Engineer: The target is a YokE-like PH domain-containing protein from an Acidobacteriota bacterium.

Target sequence: MKAKALLGEFREAEFIGQVAGLRSTYYILRTDKHFILITQSGPLAGNFNLVTRRAVESVQRRFGGKKGLTSAEILKRSSAVKERFDVLRILYVLEAMKQATKRIAKPPARGFVFDLKKRR

Starting minibinder: EPGLELNASVVRVSVNDDDDDDEEVELLRTLFREVFAELQQYSRELRRSSGDRKRVARRLQLRLRRVFRRIERRLERA

In silico complex, binder last:
């Protein structure tokens, strides 16, 4: 991605919160068309990841009100998203917006389980 | 459930120490460094500040806006 395009996404970015991943903290900004998830893996290392607001709304609409969801289950039911981590990022955005809660999965399962609130 | 469509547009920007031949990469590296400095300050203020989460978050928002404007101006000059 070119720096100019990325900086355009930050122009009116609003910080909406942070969520804890399994190994890192995600800081979440909202823009006109995207959410930006910012992670740090070292002093000078990390990532900016964008997901569309439309994708977040689609997950909310399709899975809102459901409990015990995993990113793998949502990925399985989606034709448009190719990576489980993109679904997981959407779920973190929903958590930052107070539209989802998460808990550690009961063994033998691993990772997070999400309960989604119904929202418009 | 067939027919569920997630219209995710994912753009990843990674910053590391070894890619610095490009002005755009250096600018992104600078952006990342400054943003993370502000996020670390935010985290420290949250730990120290009981009950003032909104004020600390508002302060972070203002600092981030300043960072973004500064970097954007540098990009437009380049």
């Amino acid at each position: 991605m070119k720096a100019k395009a990325l900086l355009g996404e930050f122009r009116e970015a609003e910080f909406i919160g942070q969520v804890a991943g399994l190994r890192s903290t995600y800081y979440i900004l909202r823009t006109d068309k995207h959410f930006i998830l910012i992670t740090q893996s070292g002093p000078l290392a990390g990532n900016f990841n964008l997901v569309t607001r439309r994708a977040v709304e689609s997950v909310q609409r399709r899975f809102g009100g459901k409990k015990g969801l995993t990113s793998a289950e949502i990925l399985k039911r989606s034709s448009a998203v190719k990576e489980r981590f993109d679904v997981l990022r959407i779920l973190y955005v929903l958590e930052a917006m107070k539209q989802a809660t998460k808990r550690i999965a009961k063994p033998p399962a691993r990772g997070f389980v999400f309960d989604l609130k119904k929202r418009r | 459930e067939p027919g569920l469509e997630l219209n995710a547009s994912v753009v990843r920007v990674s910053v590391n120490d070894d890619d610095d031949d490009d002005e755009e990469v250096e600018l992104l590296r600078t952006l990342f460094r400054e943003v993370f400095a502000e996020l670390q300050q935010y985290s420290r203020e949250l730990r120290r500040s009981s009950g003032d989460r909104k004020r600390v978050a508002r302060r972070l928002q203002l600092r981030l806006r300043r960072v973004f404007r500064r970097i954007e101006r540098r990009l437009e000059r380049a």

Analyst: All structures and outcomes here are computed, not measured, and real binding may differ.

Engineer: Is it correct that the binder's Leu28→Trp/Gln61→Phe variant outperforms the starting design?

Analyst: Incorrect; it is predicted to underperform. In the first helix, Trp28 keeps leucine's contacts with target Ala3 and Leu6 and adds Lys2. In the second, Phe61 adds target Ala13 to Glu14. But the binder's Leu31 loses target Phe10, and its Gln40 loses a hydrogen bond, so the bulky rings may disturb the fit nearby.

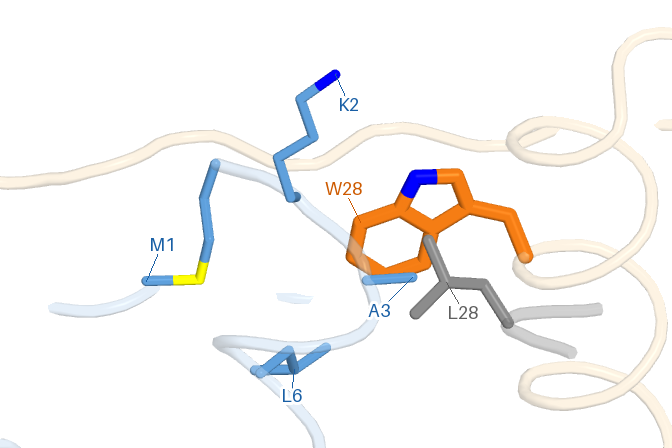
Leu28→Trp beside target Lys2, Ala3 and Leu6, with the old side chain gray, the new orange and the target blue. Throughout, dashed lines are the polar contacts of just the one model drawn; the description keeps to bonds found in a majority of the models.

Engineer: Assess whether Val15→Ala/Leu31→Phe damages binding.

Analyst: It doesn't; predicted binding is stable. The strand's Val15 only grazed the target, so alanine gives up little. Phe31 keeps target Leu7 and Phe10 but loses Phe48 as the binder shifts.

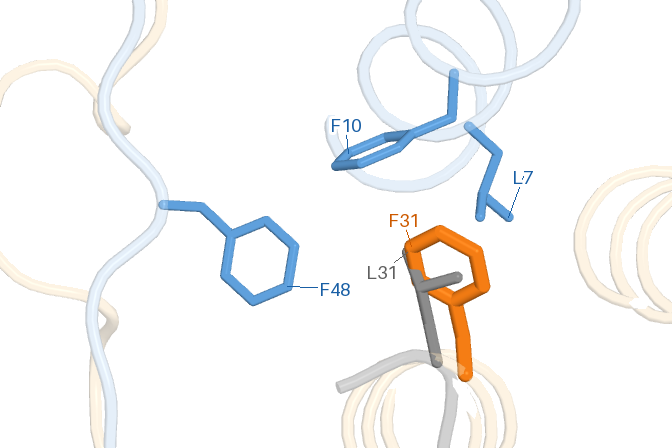
Leu31→Phe with target Leu7, Phe10 and Phe48.

Engineer: Briefly: Val13→Thr/Leu31→Gln/Leu39→Asp and binding?

Analyst: Predicted to impair it. The original side chains covered a greasy surface on the target: Val13 at Leu6 and Phe48, Leu31 at Leu7, Phe10 and Phe48, and Leu39 at Tyr27 and Ile38. The binder now docks differently, and no polar replacement holds a contact.

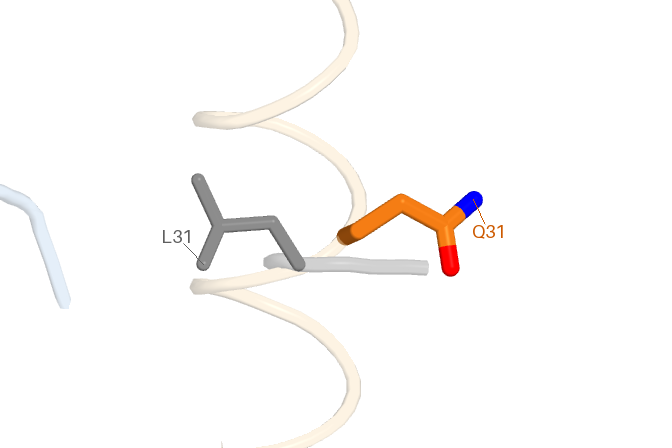
Leu31→Gln, with the old binder overlaid on the new placement.

Engineer: Does Phe32→Gln/Leu60→Tyr outperform the incumbent, still the starting design?

Analyst: No; it is predicted to do far worse, with no reliable docking arrangement. Phe32 lay across target Ala45 through Phe48, and Leu60 met target Phe15. Removing the ring or crowding Phe15 could each be responsible.

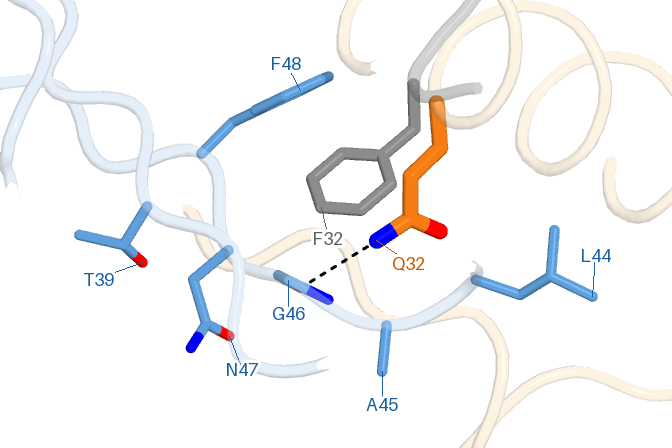
Phe32→Gln beside the target stretch from Leu44 to Phe48.

Engineer: Assess whether Glu1→Met/Leu4→Ser damages binding.

Analyst: It doesn't; modelled binding holds. The binder's opening loop loses Glu1's salt bridge to target Arg62 and Leu4's packing against target Arg62, Phe63 and Arg77. That tip appears dispensable.

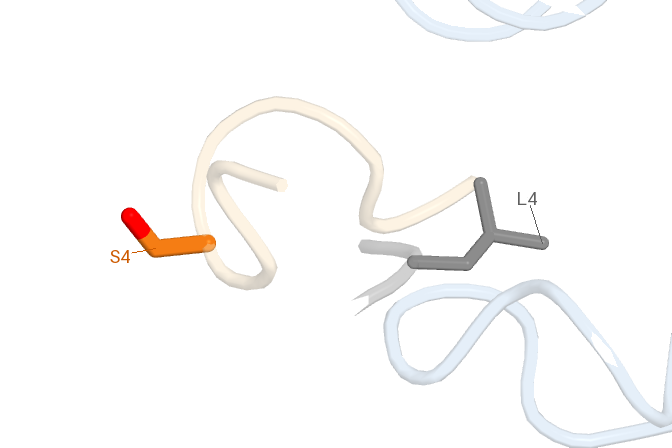
Leu4→Ser, with the old binder overlaid on the new placement.

Engineer: Briefly: Asp17→Tyr/Leu28→Val and binding?

Analyst: No real effect is predicted. Loop position 17 stays off the target either way. Val28 keeps target Ala3 and trades Leu6 for Leu7, so a smaller hydrophobic residue seems to serve.

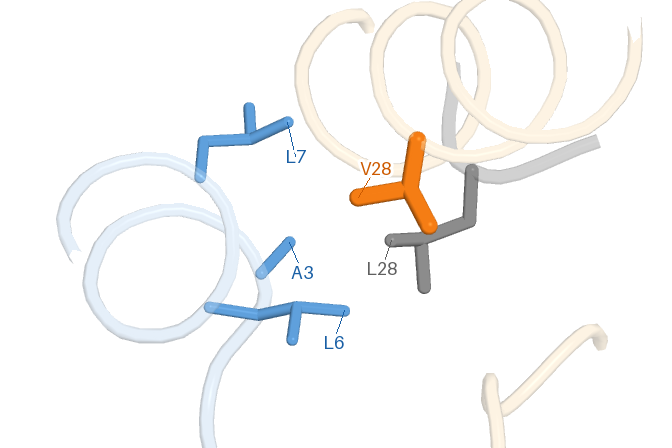
Leu28→Val with target Ala3, Leu6 and Leu7.

Engineer: Is it correct that Ser9→Ala/Ser14→Pro/Glu72→Val outperforms the incumbent?

Analyst: Correct; it is predicted to bind better and becomes the incumbent. Position 9 only brushes the target before and after. Pro14 gives up a hydrogen bond to target Asn47, and Val72 replaces a salt bridge to target Arg11 with packing. The binder shifts, bringing its Leu28 onto target Leu7 and its Phe36 onto target Ala45. That reseating may matter more than the lost polar bonds.

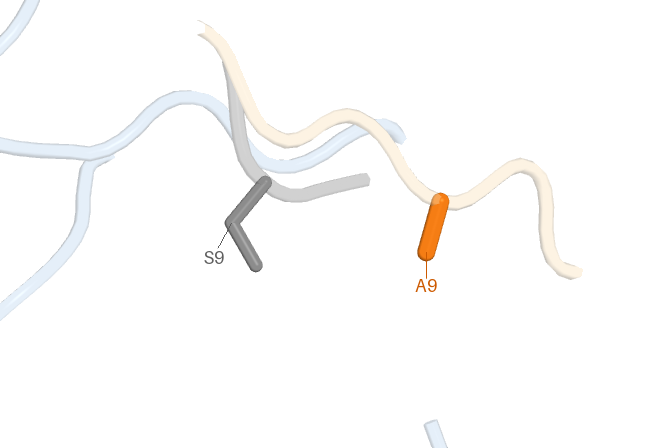
Ser9→Ala, with the old binder overlaid on the new placement.

Engineer: Assess whether Glu5→Val/Leu31→Gln/Val72→Asp damages binding.

Analyst: It doesn't; expected binding is steady, though the binder shifts. Position 5 remains marginal. Asp72 forms a salt bridge with target Arg11 while the binder's Glu76 loses its own. Gln31 retains target Leu7 and Phe10, which suggests glutamine there need not explain the earlier polar variant's decline.

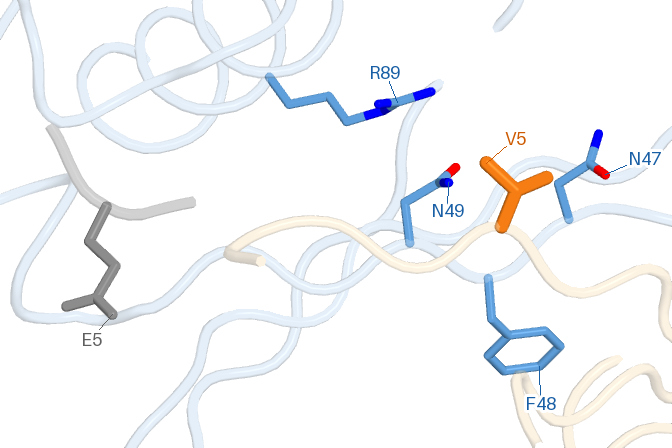
Glu5→Val near target Asn49 and Arg89.

Engineer: Briefly: Val11→Ile/Phe36→Met/Ala57→Arg and binding?

Analyst: Predicted to improve it, so these mutations are carried forward. Alanine hardly reached target Phe15, whereas the long Arg57 hydrogen-bonds to the backbone of target Phe15 and Ile16. Met36 keeps only target Gln40 from phenylalanine's broad footprint, but the binder's Phe32 spreads onto target Ile38 and Gln40. Ile11 moves from target Leu6 and Phe48 to Met1. The credit cannot be divided.

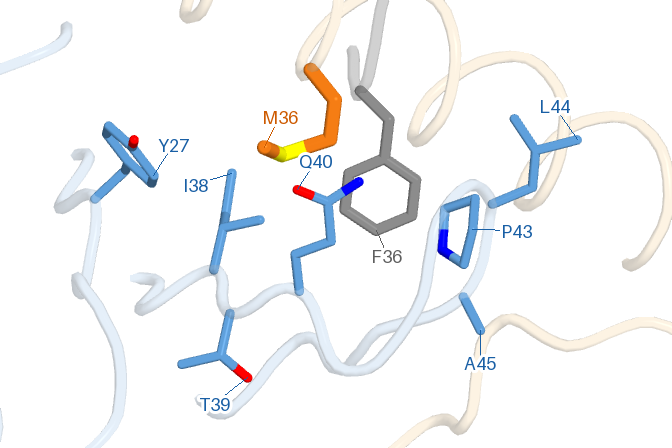
Phe36→Met near target Ile38, Gln40 and Ala45.

Engineer: Does Leu28→Met/Met36→His outperform the incumbent?

Analyst: No; predicted binding is far worse. Met28 keeps target Leu6 and Leu7 but exchanges Phe48 for Ala3. His36 still meets target Gln40, while the binder's Phe32 loses target Ile38 and Gln40. Looser packing around Phe32 may contribute, but the contacts hardly explain so large a drop.

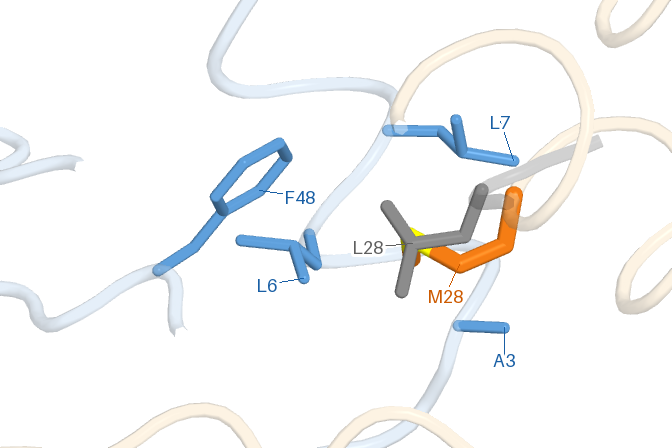
Leu28→Met with target Ala3, Leu6, Leu7 and Phe48.

Engineer: Assess whether Phe68→Ala/Leu75→Phe damages binding.

Analyst: It does; modelled binding suffers. In the second helix, Ala68 still touches target Phe10 but trades Ala13 for Arg11, and Phe75 keeps target Lys4 but loses Leu7. The binder's Leu28 also leaves target Leu6 and Leu7. Moving the bulk along this helix probably spoils the fit against the target's first helix.

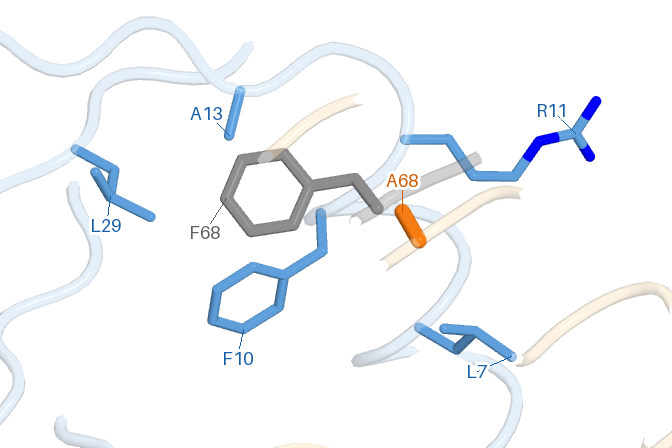
Phe68→Ala near target Phe10, Arg11 and Ala13.

Engineer: Briefly: Ser43→Arg/Gln61→Asn and binding?

Analyst: Predicted to improve it, giving a new incumbent. Serine scarcely reached target Tyr27, while Arg43 both lies against it and hydrogen-bonds to it. The shorter Asn61 preserves glutamine's packing and backbone hydrogen bond at target Phe15. Arginine makes the more visible change, though neither mutation is isolated.

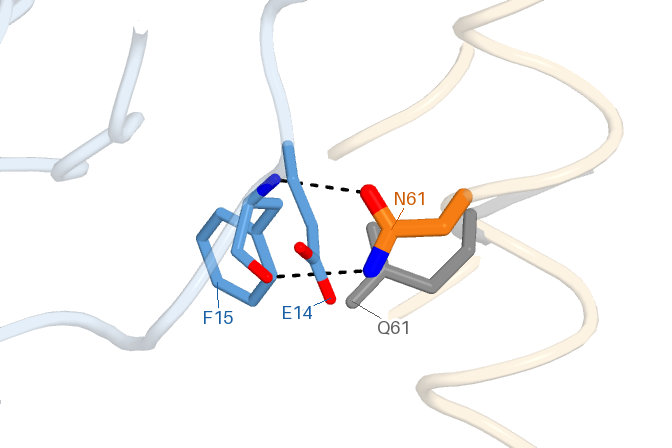
Gln61→Asn with target Glu14 and Phe15.

Engineer: Is it correct that Phe32→Ala/Tyr42→Leu outperforms the incumbent?

Analyst: Incorrect; it is expected to underperform, and it docks differently. Phe32 spanned target Ile38, Gln40, Leu44 through Gly46, and Phe48; alanine reaches only Phe48. Leu42 keeps target Phe15 and adds Tyr27, so the missing ring at 32 is the likelier cause.

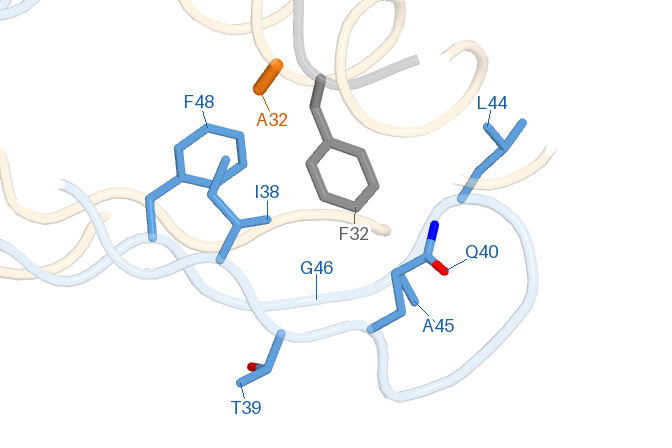
Phe32→Ala with target Ile38, Gln40, Ala45 and Phe48.

Engineer: Assess whether Glu1→Met/Gly3→Thr/Val10→Thr damages binding.

Analyst: It doesn't; predicted binding is stable. Met1 is off the target, and Thr3 picks up target Ala80. Thr10 leaves valine's partners, target Val51 and Asp86, for Asn47 and Asn49, hydrogen-bonding to the latter. This loop seems able to exchange contacts freely.

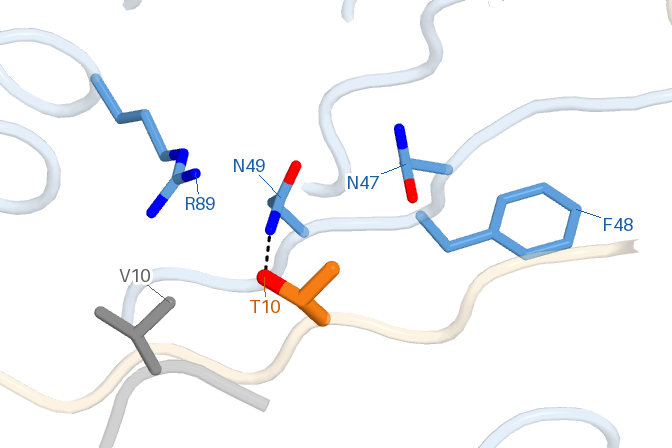
Val10→Thr near target Asn47 and Asn49, with the old binder overlaid on the new placement.

Engineer: Briefly: Leu27→Met/Leu39→Tyr/Glu76→Arg and binding?

Analyst: Predicted to impair it severely. Met27 still meets target Leu7, but Tyr39 loses target Phe15, keeping only Tyr27. Arg76 breaks the salt bridge to target Arg11 and puts like charges near each other. Both poorer packing and repulsion are plausible causes.

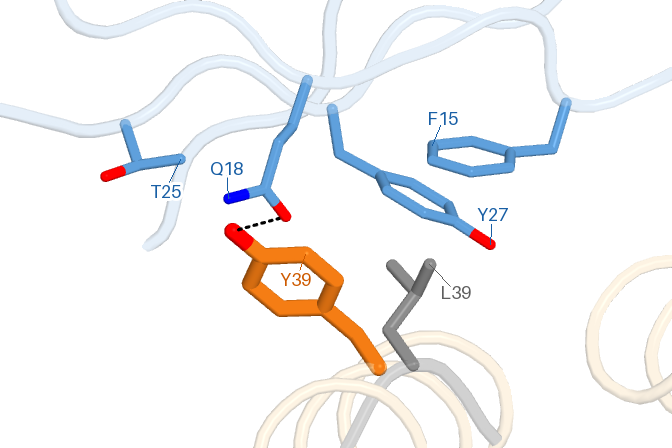
Leu39→Tyr with target Phe15, Gln18 and Tyr27.

Engineer: Does Pro14→Thr/Arg43→Asn outperform the incumbent?

Analyst: No; predicted performance is on par. Position 14 stays at the fringe. Asn43 gives up target Tyr27 and hydrogen-bonds to target Gln18, so arginine does not appear essential there.

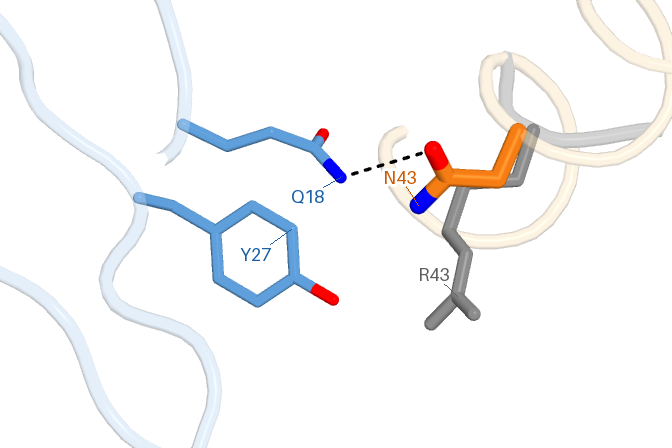
Arg43→Asn with target Gln18 and Tyr27.

Engineer: Which design is best overall?

Analyst: The one carrying Ser9→Ala/Val11→Ile/Ser14→Pro/Phe36→Met/Ser43→Arg/Ala57→Arg/Gln61→Asn/Glu72→Val. It is predicted to bind far better than the start, with a confidently modelled interface.

Final sequence: EPGLELNAAVIRVPVNDDDDDDEEVELLRTLFREVMAELQQYRRELRRSSGDRKRVRRRLNLRLRRVFRRIVRRLERA

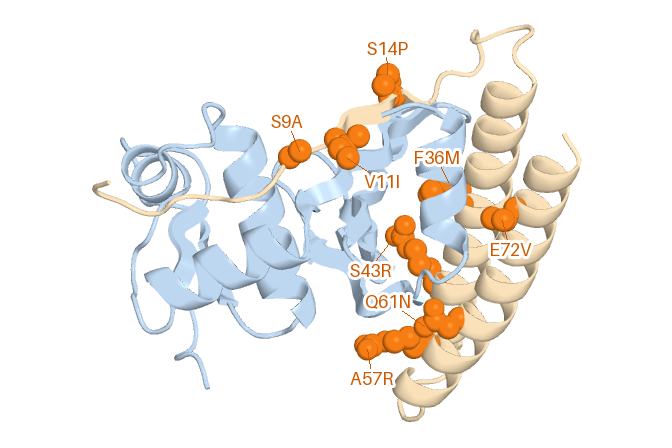
The final complex, with the target pale blue, the binder pale orange and the changed side chains as orange spheres.

Engineer: What does this target want from a binder?

Analyst: The predictions favor a fitted hydrophobic face with polar edges. On the binder, that means an aromatic Phe32 over target Ile38 and Phe48, Leu39 and Leu60 at target Phe15, and Leu28, Phe68 and Leu75 along the target's first helix. The binder's strand pairs through Ile11, Val13 and Val15 with the backbone of target Leu50, Phe48 and Gly46.

At the edges, they favor hydrogen-bonding side chains at binder position 43, near target Tyr27 and Gln18, and at 57 and 61, near target Phe15, plus an acid at 72 or 76 facing target Arg11. The opening loop and position 31 look tolerant.

They disfavor variants that remove the ring at 32 or 68, put aspartate or tyrosine at 39, put tryptophan or methionine at 28, or make 76 positive. Each came with other mutations, so these warnings remain inferences.